The starting design is a 118-residue nanobody set against a largely helical face of its target, the Fe-S protein assembly co-chaperone HscB from a Rickettsiales endosymbiont of Peranema trichophorum. It meets that face with all three binding loops (CDR1, CDR2 and CDR3) and part of its framework. Every structure and binding outcome described here comes from computation rather than experiment.

Target sequence: MISCPHCRHQNNREYLSSKMCQGCNKILPIDSHDYFEIFGVKLSLNLTNEELEQKLYELQSLYHPDRYVHRVASEQSIALANSAIINQGYHVLKNPLTRAHHAFQVLGMSPENRAAPIEFIEESFELHAQLEECESQKELTDFYTNILKLEESARQELITHFEKRAYQEALSVYIKLKLLESIKQSITKQLKHQDAS

Starting binder sequence: EVQLQESGGGLVQAGGSLRLSCAASGSISSSDEVGWYRQAPGKQREVVAVITGPDKTIYVDSVKGRFTISRDNAKNTVYLQMNSLKPEDTAVYYCNVARFTVTATDEWGKGTLVTVSS

Predicted structure:
Amino acid sequence: MISCPHCRHQNNREYLSSKMCQGCNKILPIDSHDYFEIFGVKLSLNLTNEELEQKLYELQSLYHPDRYVHRVASEQSIALANSAIINQGYHVLKNPLTRAHHAFQVLGMSPENRAAPIEFIEESFELHAQLEECESQKELTDFYTNILKLEESARQELITHFEKRAYQEALSVYIKLKLLESIKQSITKQLKHQDAS
Amino acid sequence: EVQLQESGGGLVQAGGSLRLSCAASGSISSSDEVGWYRQAPGKQREVVAVITGPDKTIYVDSVKGRFTISRDNAKNTVYLQMNSLKPEDTAVYYCNVARFTVTATDEWGKGTLVTVSS
Repeated sequence: MISCPHCRHQNNREYLSSKMCQGCNKILPIDSHDYFEIFGVKLSLNLTNEELEQKLYELQSLYHPDRYVHRVASEQSIALANSAIINQGYHVLKNPLTRAHHAFQVLGMSPENRAAPIEFIEESFELHAQLEECESQKELTDFYTNILKLEESARQELITHFEKRAYQEALSVYIKLKLLESIKQSITKQLKHQDAS
Repeated sequence: EVQLQESGGGLVQAGGSLRLSCAASGSISSSDEVGWYRQAPGKQREVVAVITGPDKTIYVDSVKGRFTISRDNAKNTVYLQMNSLKPEDTAVYYCNVARFTVTATDEWGKGTLVTVSS
């Protein structure tokens, strides 16, 4: 339920079906921080681009600022803000990693506010040690290939754990993906350095 | 922020060739990793070929010598030339652009089906 900022009438929070206050017929602001709720989709990492684009089209048909150009200035401001929220939500949900990050925020498991688990620390040391063992371009590209394989396995594990509601395991895999990206950046830096010599 | 569209898939007989294209809706940085992945029916998606940020090409062993990845930065397009195709190459092929940012972002295409008949 959302309280109308104009008349205080209580309205449903069904963003795909109701954009106007039932009490005063003025546009309601989107007041959710959960993009899965706003788009009317399940809290899931297995969302298809087709489903997301369908929901985006429906939301744009309801909330486009052009529908409100003849309304008072306060409603035009709400229409612009709603449109911005919908666009931001689309970009967050479209990308698998920002989708995952947001999903953890919705669950109250924000990755940025948590200490690294011991398994992450151990894996980080191990991967950096393997990188230090690399001396040739062939060794660096072979290691990069192994990181690519670990990344693809981890992307699949992230979805699998999340869909099974194994959220702590999913979060650990998400943190591992960030480590693997950092390692690829380090390999890329060494490859560029070797090209310059 | 970048939309990717694959094309060039189809049905081909074993030993044949196909060239896949991936058009990006915006600029791909020379430091971005670009690549092709594939998913066979009932199997997990796997990496096929990647161009790293310093333009190093990487191939998995199963495609070395048969596949060639390339990119045309002026056209924001990534290619996969597939020669000497085998039935085990049958899969949906996905284009990928990975960006190295504080918030990791992966851009994926919708895929193009390659079917190699025996």

Residues are numbered sequentially along each chain, not by an antibody scheme. Each variant carries edits to the binder and is compared with the best design so far.

The first variant combines p.Val50Ile and p.Arg99Trp. Val50 in CDR2 rests on target Leu148, while Arg99 in CDR3 grazes target Glu181. What the pair produces is far weaker predicted binding, with no dependable placement on the target. Added bulk at either site may be responsible, and the starting design stays.

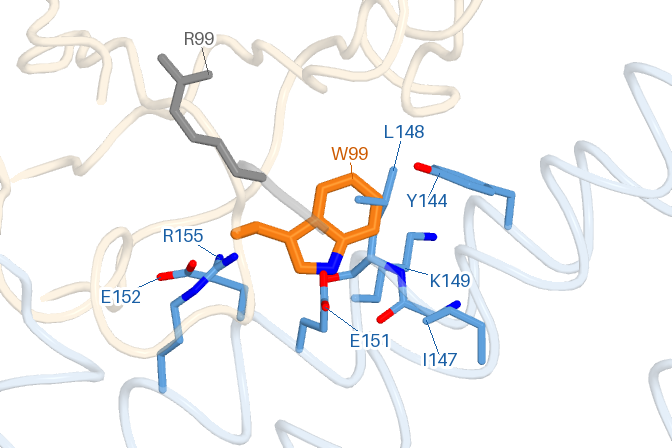
The p.Arg99Trp edit, overlaid on the earlier pose near target Leu148, Glu151 and Glu152, with the old side chain gray, the new one orange and target residues blue. Each close-up shows one of several predicted models, with close polar atoms joined by dashes; the text follows the consensus of the predictions, so the two can differ.

Next come p.Ser31Thr and p.Asp106Gly. Ser31 in CDR1 has no steady partner, whereas Asp106 in CDR3 makes a backbone hydrogen bond to target Asn95, lies against Leu97 and forms a salt bridge with Arg155. What happens to predicted binding is that it falls sharply. The pose is uncertain, but glycine plausibly both forfeits the salt bridge and loosens the loop.

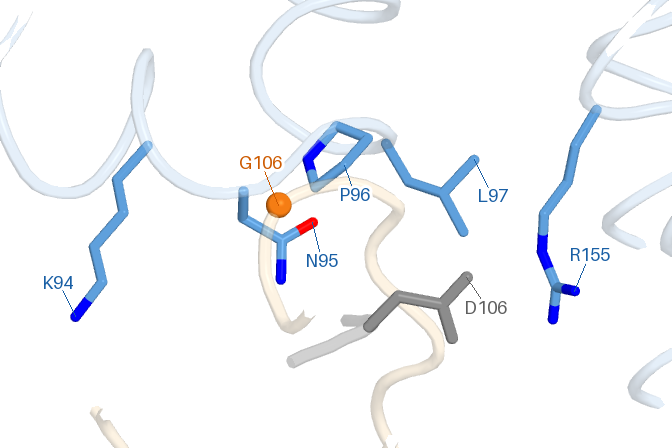
The p.Asp106Gly edit, overlaid on the earlier pose beside target Asn95, Leu97 and Arg155.

Another variant joins p.Ser31Gln to p.Ile58His, replacing a CDR2 isoleucine that lies against target Tyr144 and Thr145. If these edits are introduced, binding is expected to weaken greatly. No reliable complex emerges; a polar ring may substitute poorly for the aliphatic side chain.

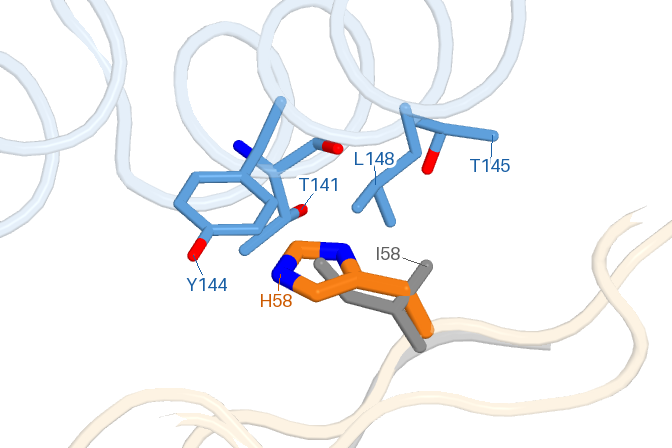
The p.Ile58His edit, overlaid on the earlier pose beside target Tyr144 and Thr145.

The pairing of p.Glu33Tyr with p.Ile58Leu alters the same isoleucine and a CDR1 glutamate that hydrogen-bonds to target Tyr144 and pairs with Lys184. On the matter of these edits, modelled binding suffers badly, and the binder finds no settled position. Tyrosine removes a like charge near target Glu151, but losing the salt bridge may outweigh that relief.

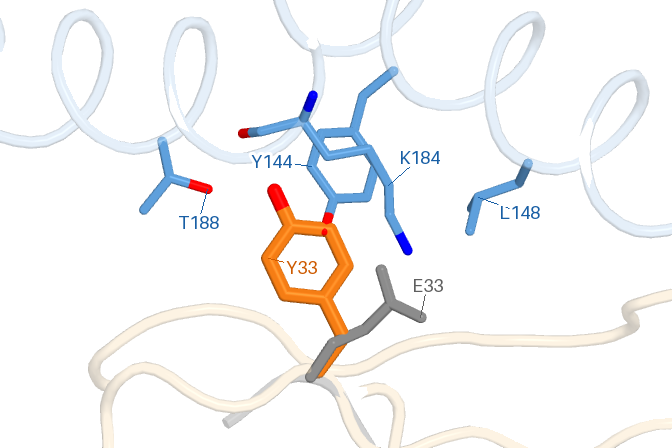
The p.Glu33Tyr edit, overlaid on the earlier pose near target Tyr144 and Lys184.

Both p.Lys56Gln and p.Ile58Asn fall in CDR2, where Lys56 leans on target Leu191 and forms a salt bridge with Asp195. In this variant, the predicted interaction is greatly weakened. Its geometry is unresolved, though two polar amides may serve the nonpolar contacts here poorly.

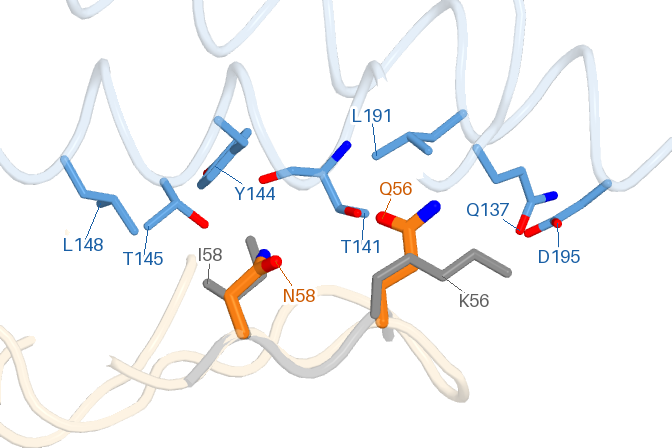
The p.Lys56Gln and p.Ile58Asn edits, overlaid on the earlier pose near target Tyr144, Leu191 and Asp195.

With p.Ile58Leu and p.Asp106Ile, the binder changes its partners for target Tyr144 and Arg155, respectively. The outcome is a large loss of computed binding, without a trustworthy pose. Isoleucine cannot reproduce aspartate's attraction to arginine, which may explain part of it.

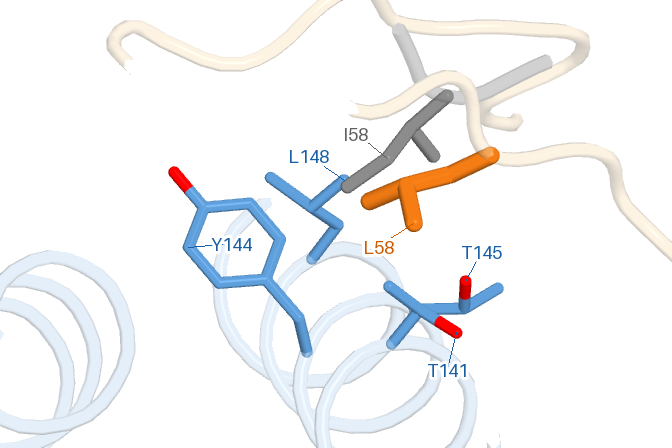
The p.Ile58Leu edit beside target Thr141, Tyr144, Thr145 and Leu148.

The edits p.Pro54Arg and p.Phe100Glu introduce charges. Pro54 in CDR2 contacts target Thr188, Leu191 and Lys192, and Phe100 in CDR3 covers target Glu181, Lys184 and Gln185. What they produce is much weaker predicted binding. Arg54 lacks the Leu191 contact, Glu100 only brushes Glu181 and Gln185, and binder Asp106 loses its backbone hydrogen bond. Both sites probably depend on packing, since even charged target residues offer nonpolar carbon chains.

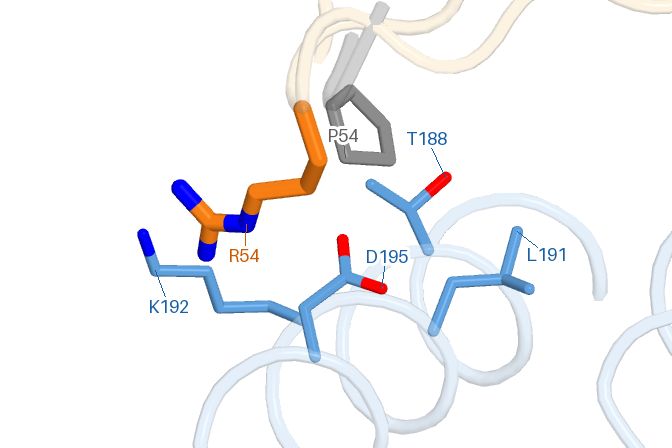
The p.Pro54Arg edit near target Thr188, Leu191, Lys192 and Asp195.

The combination of p.Phe100Trp and p.Asp106Ser enlarges that same ring and replaces the partner of target Arg155. What happens to modelled binding is that it goes down, though less steeply than in the preceding variants. Trp100 trades target Glu181 for Tyr144 and Thr188, while Ser106 keeps only the backbone bond to Asn95. The broader aromatic contact apparently fails to offset what serine gives up.

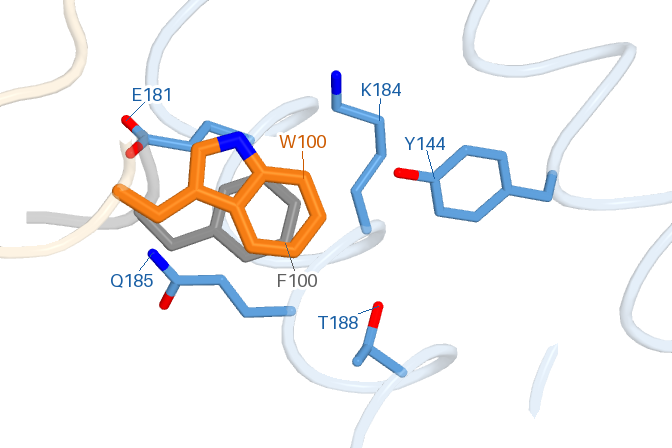
The p.Phe100Trp edit among target Tyr144, Lys184, Gln185 and Thr188.

Two conservative edits, p.Ile58Leu and p.Phe100Tyr, revisit the contacts with target Tyr144 and Lys184. If they are introduced, binding is predicted to weaken severely. Leu58 touches target Thr141 and Tyr144, and Tyr100 retains the ring's contacts while adding a hydrogen bond to Lys184. These contacts do not explain the loss.

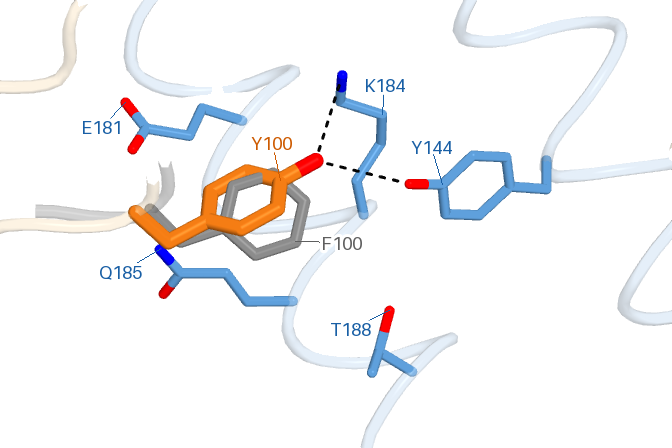
The p.Phe100Tyr edit beside target Glu181, Lys184 and Gln185.

The next variant carries p.Ile58Phe, at the contact with target Tyr144 and Thr145, and p.Thr101Glu, where CDR3 skims target Glu181. As for this pair, predicted binding suffers heavily, and no clear arrangement results. Crowding by the ring and repulsion between glutamates are both possible causes.

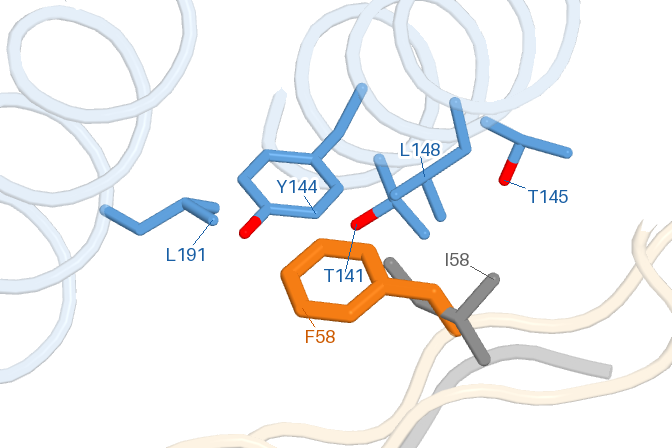
The p.Ile58Phe edit near target Tyr144, Thr145 and Leu148.

The edits p.Ser31Asn and p.Thr103Leu replace the unengaged CDR1 serine and a CDR3 threonine that just reaches target Thr98. In this variant, the modelled interaction is roughly preserved. Asn31 hydrogen-bonds to target Lys192 and Leu103 settles against Thr98, but such peripheral contacts may be worth little. The starting design remains the best design so far.

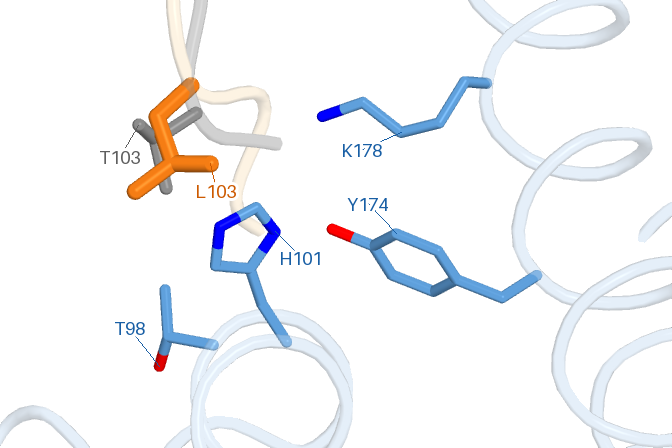
The p.Thr103Leu edit near target Thr98, His101, Tyr174 and Lys178.

Together, p.Phe100Trp and p.Asp106Asn replace the ring on target Glu181, Lys184 and Gln185 and the partner of target Arg155. The outcome is a large loss of predicted binding, with no reliable pose; the missing negative charge is again a plausible contributor.

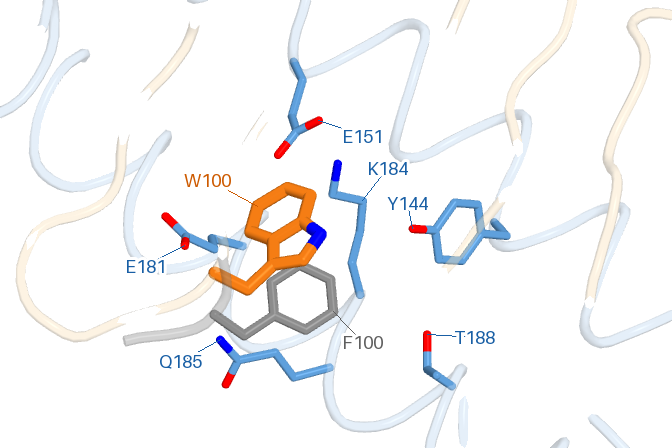
The p.Phe100Trp edit near target Tyr144, Glu181, Lys184 and Gln185.

In another pairing, p.Ile58Val shortens the side chain on target Tyr144 and Thr145, and p.Ala98Leu enlarges a CDR3 residue with no steady contact. What the two produce is tighter predicted binding, and both edits are carried forward. Val58 meets target Thr141 and Tyr144, while Leu98 lightly touches target Leu97, Glu151, Glu181 and Lys184. Binder Thr105 gains contact with target Thr98. Binder Asp106 reaches target Pro96 and exchanges its Asn95 hydrogen bond for one to the Leu97 backbone. Leucine may fill a gap and reseat CDR3, although neither edit can be credited alone.

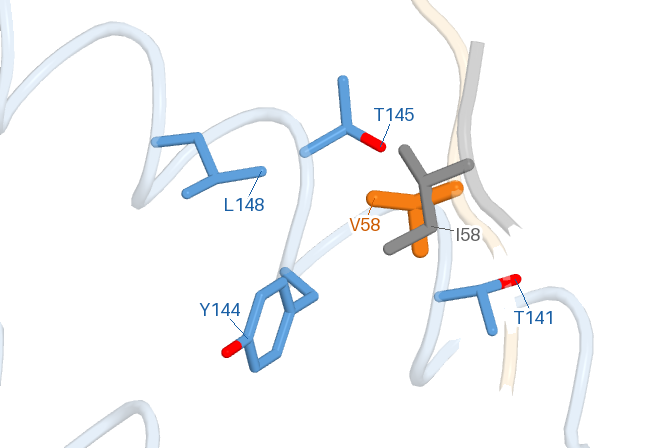
The p.Ile58Val edit beside target Thr141, Tyr144, Thr145 and Leu148.

The new best design so far then receives p.Gly53Glu and p.Ala104Ser. Gly53 in CDR2 grazes target Thr188, and Ala104 in CDR3 lies at the edge of target Leu97, Thr98 and Glu181. What happens to computed binding is that it drops steeply, with no credible pose, and neither edit is kept. Larger or more polar groups may fit poorly here, or CDR2 may need glycine's backbone freedom.

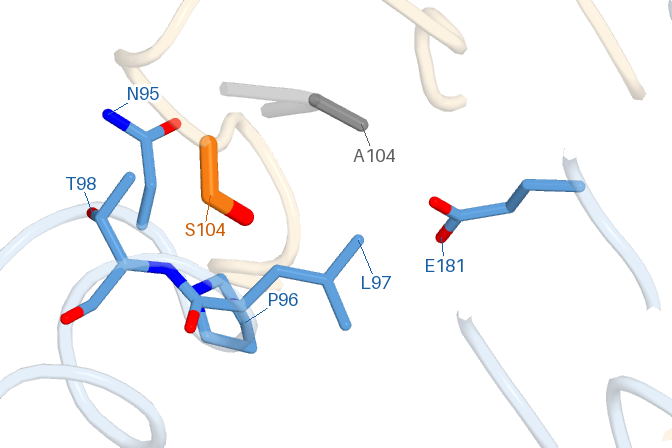
The p.Ala104Ser edit, overlaid on the earlier pose near target Leu97, Thr98 and Glu181.

The edits p.Pro54Ile and p.Lys56Ile replace a proline now resting only on target Thr188 and the lysine that engages target Leu191 and Asp195. When they are introduced, binding is predicted to improve, and both edits are retained. Ile54 spans target Thr188, Leu191 and Lys192, and Ile56 keeps the Leu191 contact without the salt bridge. Backbone hydrogen bonds form between binder Arg45 and target Gln156 and between binder Asp106 and target Asn95, while binder Val58 and Thr105 let go of target Tyr144 and Thr98, respectively. Nonpolar packing around Leu191 may be worth more than the lost ion pair.

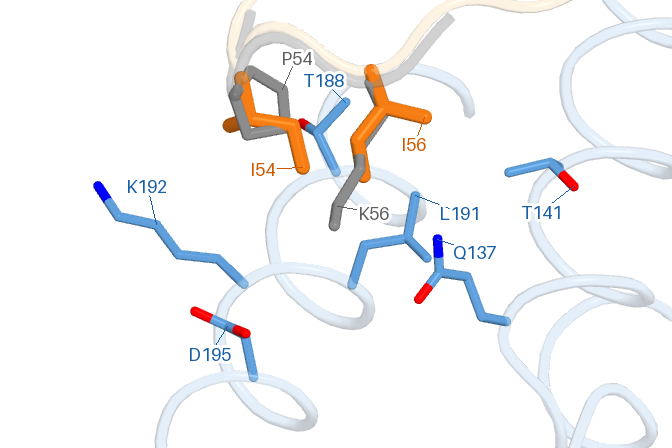
The p.Pro54Ile and p.Lys56Ile edits near target Thr188, Leu191, Lys192 and Asp195.

Onto this design come p.Tyr59Pro and p.Asp106Asn. Tyr59 in CDR2 scarcely meets target Thr145, whereas Asp106 engages target Asn95, Pro96, Leu97 and Arg155. On the matter of these edits, expected binding suffers greatly, and the placement becomes uncertain. Asparagine lacks the charge for a salt bridge, and proline may distort the backbone. Neither edit is kept.

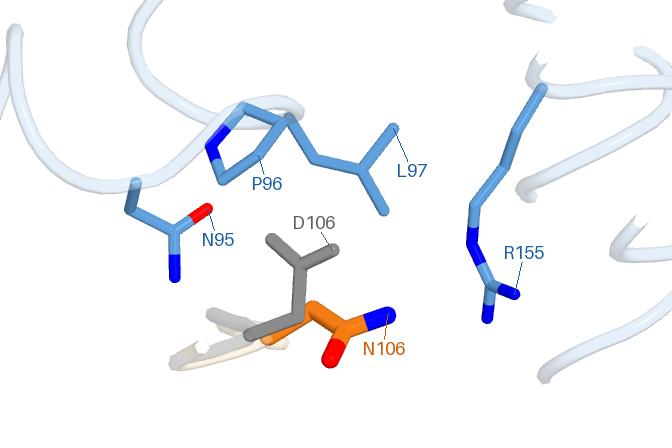
The p.Asp106Asn edit beside target Asn95, Pro96, Leu97 and Arg155.

The best design overall carries p.Pro54Ile, p.Lys56Ile, p.Ile58Val and p.Ala98Leu. It is predicted to bind better than the starting design, with a confidently modelled interface.

Final binder sequence: EVQLQESGGGLVQAGGSLRLSCAASGSISSSDEVGWYRQAPGKQREVVAVITGIDITVYVDSVKGRFTISRDNAKNTVYLQMNSLKPEDTAVYYCNVLRFTVTATDEWGKGTLVTVSS

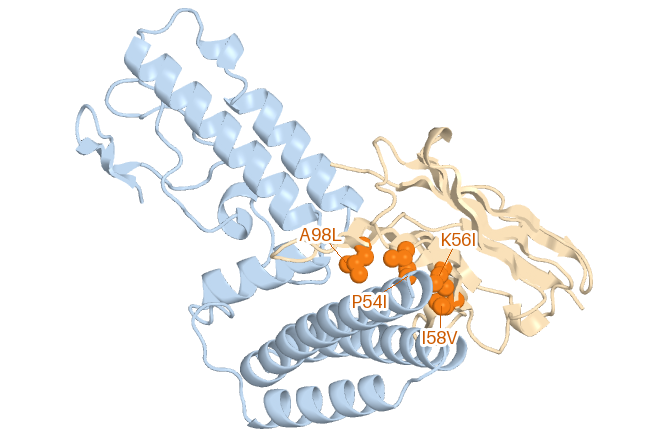
The whole final complex, with the target pale blue, the binder pale orange and side chains that differ from the start as orange spheres.

The predictions favor a binder that combines nonpolar packing with a few well-placed charges. They favor aspartate at binder position 106, facing target Arg155 and the stretch from Asn95 to Leu97, since every variant replacing it fares worse, though always alongside another edit. They also support keeping binder Glu33 against target Tyr144 and Lys184, binder Val50 on target Leu148, and binder Phe100 across target Glu181, Lys184 and Gln185. Aliphatic side chains are favored in pairs: isoleucines at binder positions 54 and 56 around target Leu191, and valine at 58 with leucine at 98. The changes to avoid, as far as paired edits can show, are neutralizing binder Asp106 or Glu33, replacing Phe100, adding charge at 53 or 54, and putting leucine, an aromatic ring or a polar group at 58.